# Editing a minibinder against a GyrI-like protein

The target is a GyrI-like small molecule binding domain-containing protein from *Glaciihabitans arcticus*.

Target sequence: MSMADLTLPVVAHRESEHYVGIAAKVAIADFGTETPKHFDELAAWAKDHGVQPGLEFIKYDVIDMAGVLSMVFCVVTESAVEGDDRVVAGVLPAGDYGTTTLTGTVDEVFDATAVLVGWAKERGVEWDAADTAEGHAFVSRIERYHTGPGENPEVVEIAIKTR

Starting binder: MTDEERREAIKREIKRVLAEAERLAEEGTDEADLRILDLFIERFLLERQLPEPEDREFKREMRMRMFVIIMSI

Modelled complex:
């Protein structure tokens, strides 16, 4: 019987990656409805603009303790792609990331995140992040989905850039 | 103790855990962060004592509050 698996957290070097995405401020209660909506919008945009999408990921830019998160719903692109009024283009920075990969369910991503964060705190790993007027801002904090919608189990890579 | 009284006592304890975690998040120290992670475990264990379907939304709300705190560490 297969149970949820979580890779041992590590700090690993990652190369930079190009992406396009849709930025939104999402109340945490709305994650279930907003996430598929934004990824669907991005997929349609990519098709209309001839952009070949890579893996989907969420980039968490700012955590407001009031429960509203500044997020970007993204796909990897092989090369730089020009955005527009609706779709931003960016680059995930190269550098060291604290990372773990969950094989399980999307509901378990919260627990996997707590494991990564706890592991990092115990080892003195510092995130590339800062307090701002808008909340706690991360340079690069992502959840990447290696499986498609409805696949079981899900494979979700969590990575947070260190200082 | 009735099932209703048991469920309400557990919910009260979960709310206490969340309130303490929120207070510690304001401190922003390594010591406070480690204590928050202990409170995460306490919340998780308390939620397992509340399997009833009518409590599903309460648990979702508490998990969402704790998620914001964890994401800020």
């Amino acid at each position: 019987m297969s149970m949820a698996d979580l890779t041992l957290p590590v700090v690993a070097h990652r190369e930079s990656e190009h992406y396009v995405g849709i930025a939104a401020k999402v109340a945490i209660a709305d994650f279930g409805t907003e996430t598929p909506k934004h990824f669907d919008e991005l997929a349609a945009w990519a098709k209309d603009h001839g952009v070949q999408p890579g893996l989907e990921f969420i980039k968490y830019d700012v955590i407001d303790m009031a429960g509203v998160l500044s997020m970007v719903f993204c796909v990897v692109t092989e090369s730089a792609v020009e955005g527009d009024d609706r779709v931003v283009a960016g680059v995930l920075p190269a550098g060291d990331y604290g990372t773990t990969t969950l094989t399980g369910t999307v509901d378990e991503v919260f627990d996997a995140t707590a494991v990564l964060v706890g592991w990092a705190k115990e080892r003195g790993v510092e995130w590339d992040a800062a307090d701002t007027a808008e909340g706690h801002a991360f340079v690069s904090r992502i959840e990447r989905y290696h499986t498609g919608p409805g696949e079981n189990p899900e494979v979700v890579e969590i990575a947070i850039k260190t200082r | 103790m009735t099932d209703e009284e048991r469920r309400e006592a557990i919910k009260r304890e979960i709310k206490r855990v969340l309130a303490e975690a929120e207070r510690l998040a304001e401190e922003g120290t390594d010591e406070a962060d480690l204590r928050i992670l202990d409170l995460f475990i306490e919340r998780f264990l308390l939620e397992r004592q509340l399997p009833e379907p009518e409590d599903r939304e309460f648990k979702r709300e508490m998990r969402m509050r704790m998620f914001v705190i964890i994401m800020s560490i």

Nothing here was measured; every structure and every effect on binding is a model's prediction.

1. How does M66I alter the way the binder recognises the target? Result: Predicted recognition worsens. Met66, on the binder's third helix, rests against target Phe110, whereas isoleucine finds no lasting partner, perhaps because its shorter, branched side chain cannot reach the ring. The starting design remains the incumbent, the best so far and the one each variant is built on.

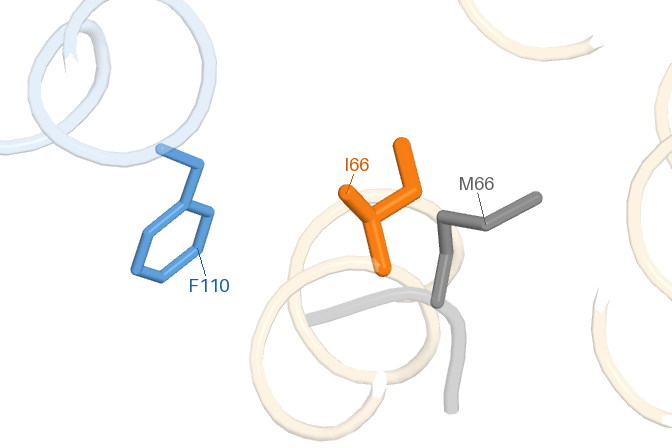
M66I beside target Phe110, with the old side chain gray, the new one orange and target residues blue. Dashes in these pictures mark polar contacts in a single prediction; the text counts only contacts that most of the models share.

2. Is R63K an edit I'd regret ordering? Result: Not really; predicted binding is about the same. Lysine keeps binder Arg63's contact with target Phe110 and adds a hydrogen bond to the target's Asp107 backbone. One long, positive side chain seems to stand in for the other, and the incumbent stays.

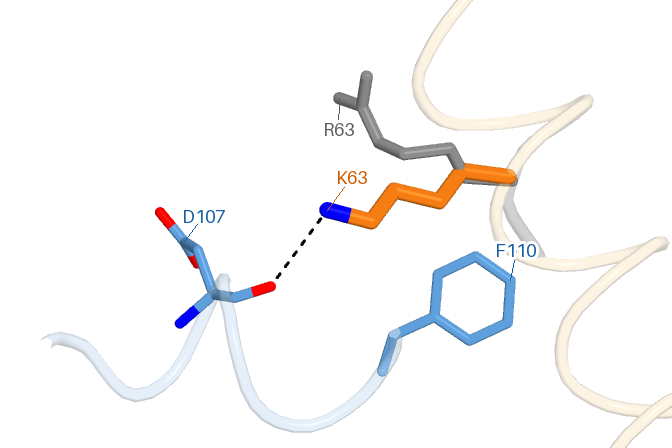
R63K with target Asp107 and Phe110.

3. Does F40L + S72W + I73F raise, lower or preserve binding? Result: It lowers predicted binding. Leucine gives up binder Phe40's contacts with target Phe110, Asp111 and Ala114. Binder Trp72 settles against target Ile63, Met65 and His136, and binder Phe73 keeps isoleucine's contacts. The loss at position 40 is a plausible cause, but the edits cannot be separated.

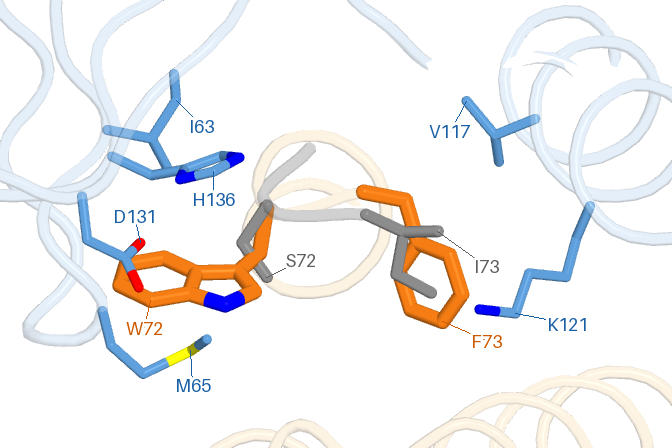
S72W and I73F among target Ile63, Met65, Val117 and His136.

4. How would you characterise the effect of V68A? Result: Strongly unfavourable for modelled binding. Val68, on the binder's third helix, nestles against target Ile28, Met65 and Gly67. Alanine only grazes this largely nonpolar patch, probably leaving it underfilled.

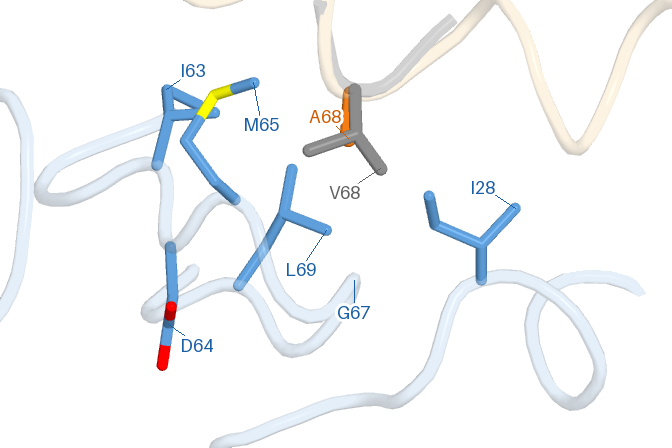
V68A with target Ile28, Ile63, Met65 and Gly67.

5. What is the impact of D33R + F67Y + V68Y on binding strength? Result: Predicted strength falls sharply. In the incumbent, Asp33 pairs with target Lys121, while the binder's Phe67 and Val68 both lean on target Ile28. The variant cannot be placed reliably, so no contacts show whether the reversed charge or either tyrosine is responsible.

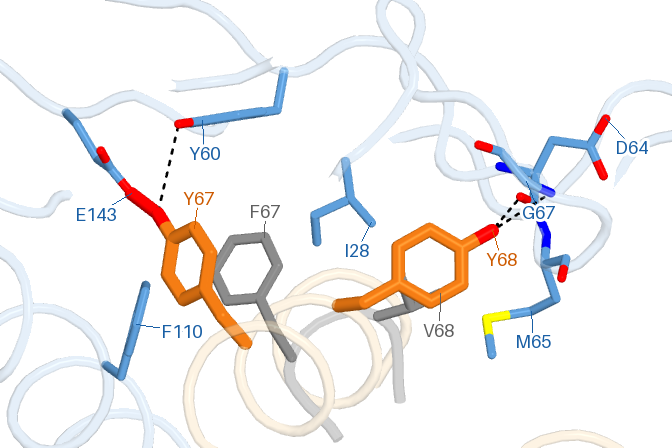
F67Y and V68Y with target Ile28, Tyr60, Met65 and Phe110.

6. How does I73T alter recognition of the target? Result: Predicted recognition becomes far worse. Ile73, the binder's last residue, touches target Val117 and makes a backbone hydrogen bond with target Trp127. The smaller, more polar threonine yields no dependable bound arrangement, suggesting that this end needs a hydrophobic anchor.

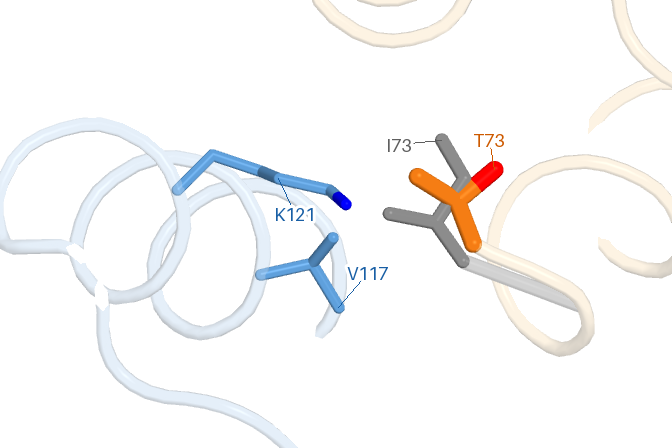
I73T near target Val117 and Lys121.

7. Would I regret ordering I73G? Result: Probably; binding is expected to get much worse. Glycine removes the side chain that met target Val117, and again the binder's placement is uncertain. Glycine can still make backbone hydrogen bonds, so lost packing or added flexibility is the likelier cause.

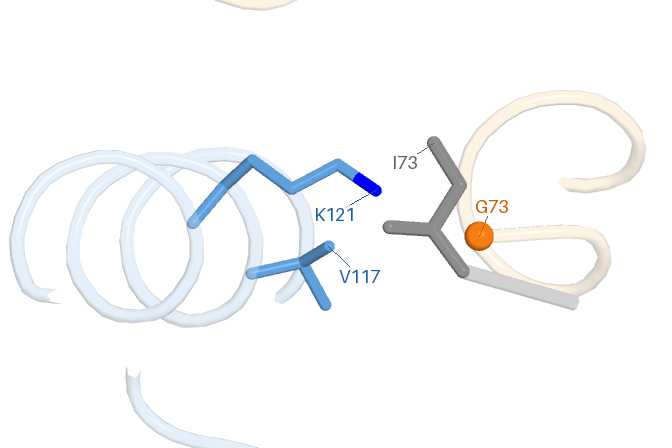
I73G near target Val117 and Lys121.

8. Does L37E raise, lower or preserve binding? Result: It greatly lowers computed binding. Leu37, on the binder's second helix, lies over target Gly118. Glutamate keeps that contact but brings a negative charge close to target Glu122. Repulsion probably contributes, and binder Phe40 also loses touch with target Phe110 and Asp111.

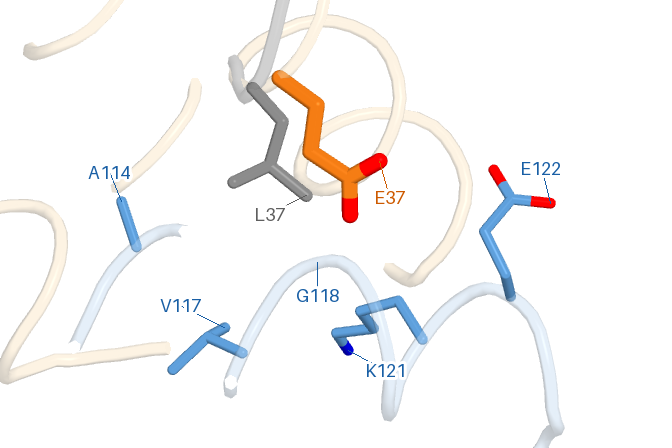
L37E with target Gly118, Lys121 and Glu122.

9. How would you characterise the effect of V68L? Result: Favourable, as predicted binding improves. Leucine meets target Ile28, Met65 and Gly67 just as valine did, and its extra carbon may fill the patch more snugly. Binder Ile73 also gains a backbone hydrogen bond with target Arg141. This variant becomes the incumbent.

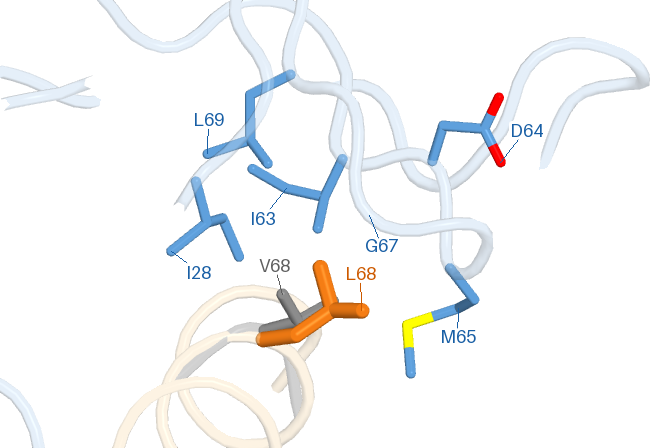
V68L with target Ile28, Met65 and Gly67.

10. What is the impact of D30Y on binding strength? Result: Modelled strength decreases. Binder Asp30 forms a salt bridge with target Lys121. Tyrosine still touches the lysine but cannot pair with its charge, which suggests that contact alone is a poor substitute here.

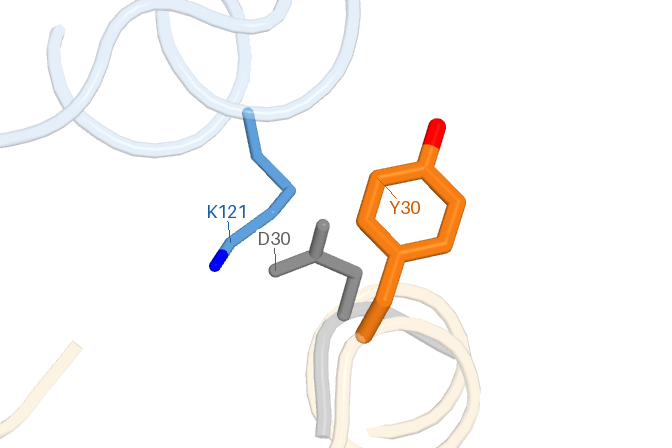
D30Y beside target Lys121.

11. How does D33E alter recognition? Result: Predicted recognition worsens. Like binder Asp33, glutamate lies against target Lys121 and forms a salt bridge with it. These contacts do not explain the decline, though the longer side chain may fit less comfortably.

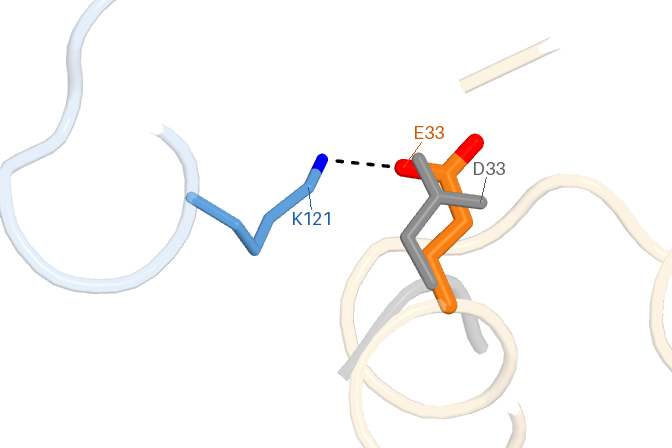
D33E beside target Lys121.

12. Is F40K something I'd regret ordering? Result: Probably; computed binding gets worse. Lysine keeps binder Phe40's contacts with target Phe110, Asp111 and Ala114, and adds a salt bridge to the aspartate. That pairing apparently cannot repay the loss of a broad aromatic surface.

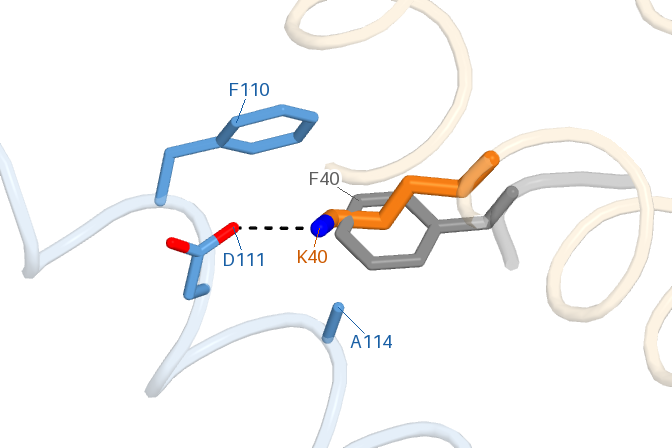
F40K with target Phe110, Asp111 and Ala114.

13. Does D33N raise, lower or preserve binding? Result: It lowers predicted binding substantially. Asparagine is about the size of binder Asp33 but neutral, and it loses the salt bridge and nearly all contact with target Lys121. Together with D33E, this suggests that both charge and length matter, charge more so.

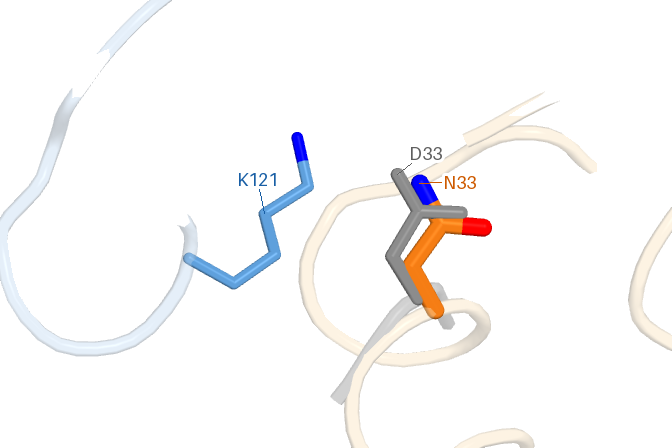
D33N beside target Lys121.

14. How would you characterise the effect of L34D? Result: Favourable for modelled binding. Binder Leu34 lay against target Lys121 and Glu122; aspartate instead forms a salt bridge with the lysine, plausibly a better match for this charged surface. Binder Asp33 loses its own bridge to that lysine, while binder Arg60 gains one to target Asp107. The incumbent now carries L34D + V68L.

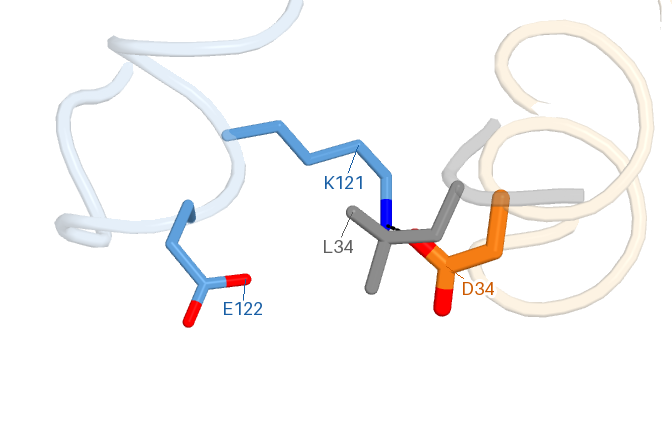
L34D with target Lys121 and Glu122.

15. What is the impact of D34E + R60H + I73V on binding strength? Result: Predicted strength drops steeply. Binder Glu34 and His60 make no lasting contacts, forfeiting the salt bridges to target Lys121 and Asp107 respectively. Binder Val73 still touches target Val117. The lost charge pairs may explain the drop, but no single edit can be blamed.

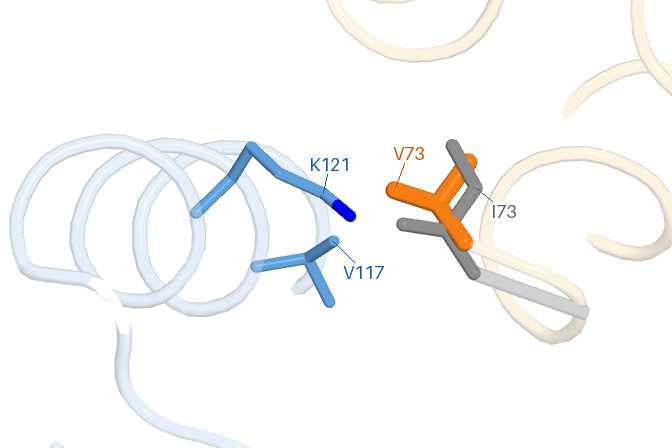
I73V near target Val117 and Lys121.

16. How does M64Q alter recognition? Result: Modelled recognition worsens. Met64, on the binder's third helix, spans target Ile28 and Phe110, whereas glutamine retains only the isoleucine contact. A polar amide probably suits these oily neighbours less well than methionine's thioether.

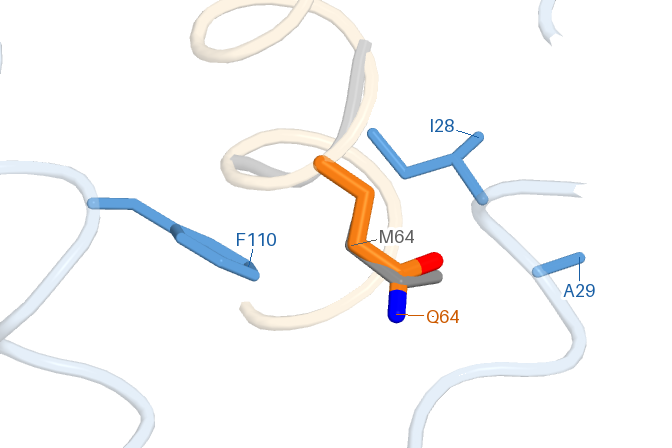
M64Q with target Ile28, Ala29 and Phe110.

17. Would I regret ordering L68Y? Result: Probably; predicted binding is far worse. Tyrosine keeps binder Leu68's contacts with target Met65 and Gly67, reaches further residues, and hydrogen bonds to the target backbone at Asp64, Met65 and Gly67. These gains do not account for the outcome. Crowding by the ring or the cost of burying its hydroxyl may outweigh them.

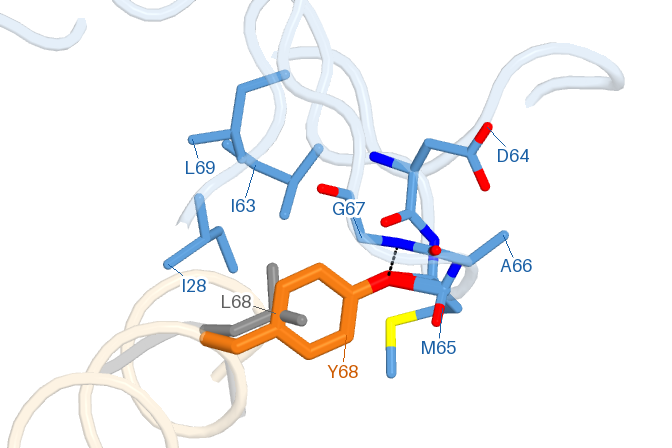
L68Y among target Ile28, Ile63, Asp64, Met65 and Gly67.

18. Does S72R raise, lower or preserve binding? Result: It raises predicted binding. Ser72, in the binder's tail, only brushes target Met65 and His136. Arginine forms a salt bridge with target Asp131 and a hydrogen bond to the target's Ile63 backbone, so its reach and charge probably help. S72R joins the incumbent.

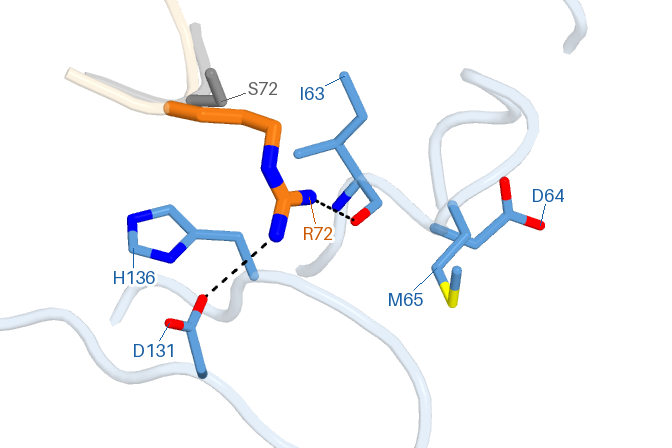
S72R with target Ile63, Met65, Asp131 and His136.

19. What is the impact of R43K + I69A + M71S on binding strength? Result: Computed strength increases. Binder Lys43 preserves arginine's salt bridge to target Asp111, and binder position 69 has no stable contact before or after. Binder Met71 touched target Tyr60, Ile63, Leu69, Phe138 and Arg141; serine keeps only the isoleucine. Meanwhile, binder Phe40, Phe67 and Ile70 pick up target Val115, Ile63 and Thr113 respectively. The helices may seat better, but no edit can be credited alone. All three enter the incumbent.

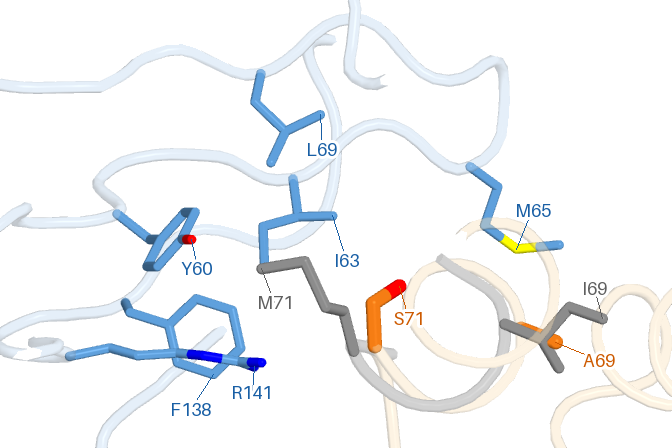
I69A and M71S with target Tyr60, Ile63, Leu69, Phe138 and Arg141.

The best design overall carries L34D + R43K + V68L + I69A + M71S + S72R. It is predicted to bind far better than the starting design, and its interface is modelled with confidence.

Final binder: MTDEERREAIKREIKRVLAEAERLAEEGTDEADDRILDLFIEKFLLERQLPEPEDREFKREMRMRMFLAISRI

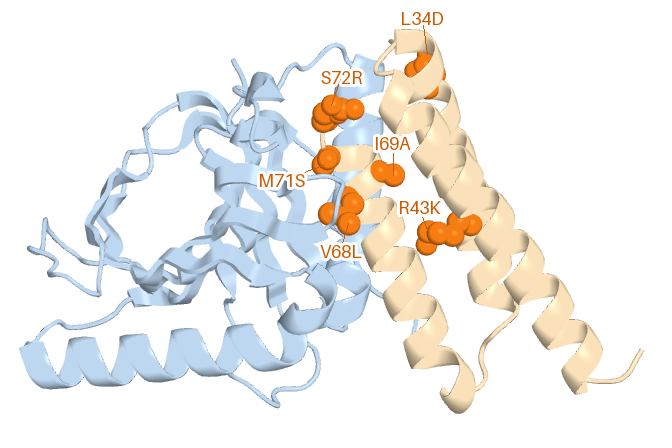
The final complex, with the target pale blue, the binder pale orange and side chains that differ from the start as orange spheres.

Against this target, the predictions favour a hydrophobic centre flanked by matched charges. On the binder's third helix, Met64, Phe67 and Ile70 together cover target Ile28, Tyr60, Ile63 and the helical face from Phe110 to Val117. Binder position 68 does best with a medium-sized nonpolar side chain, leucine being preferred to valine. The second helix supplies Leu37 over target Gly118 and an aromatic Phe40 against target Ala114, while the binder's hydrophobic Ile73 appears to anchor its tail at target Val117.

Around that centre, the predictions favour short acidic side chains at binder positions 30, 33 and 34, facing target Lys121. Positive residues at binder positions 43, 60 and 63 complement target Asp107 and Asp111. Arginine is also favoured at binder position 72, although in the final model it rests on target His136 without its earlier salt bridge.

The predictions argue against an acid at binder position 37, neutralising 30 or 33, lengthening 33, putting polar side chains at 40 or 64, and replacing binder Met66 with isoleucine. They also disfavour alanine or tyrosine at 68 and threonine or glycine at 73. An added salt bridge or hydrogen bond does not guarantee better predicted binding when it replaces a well-fitting hydrophobic side chain.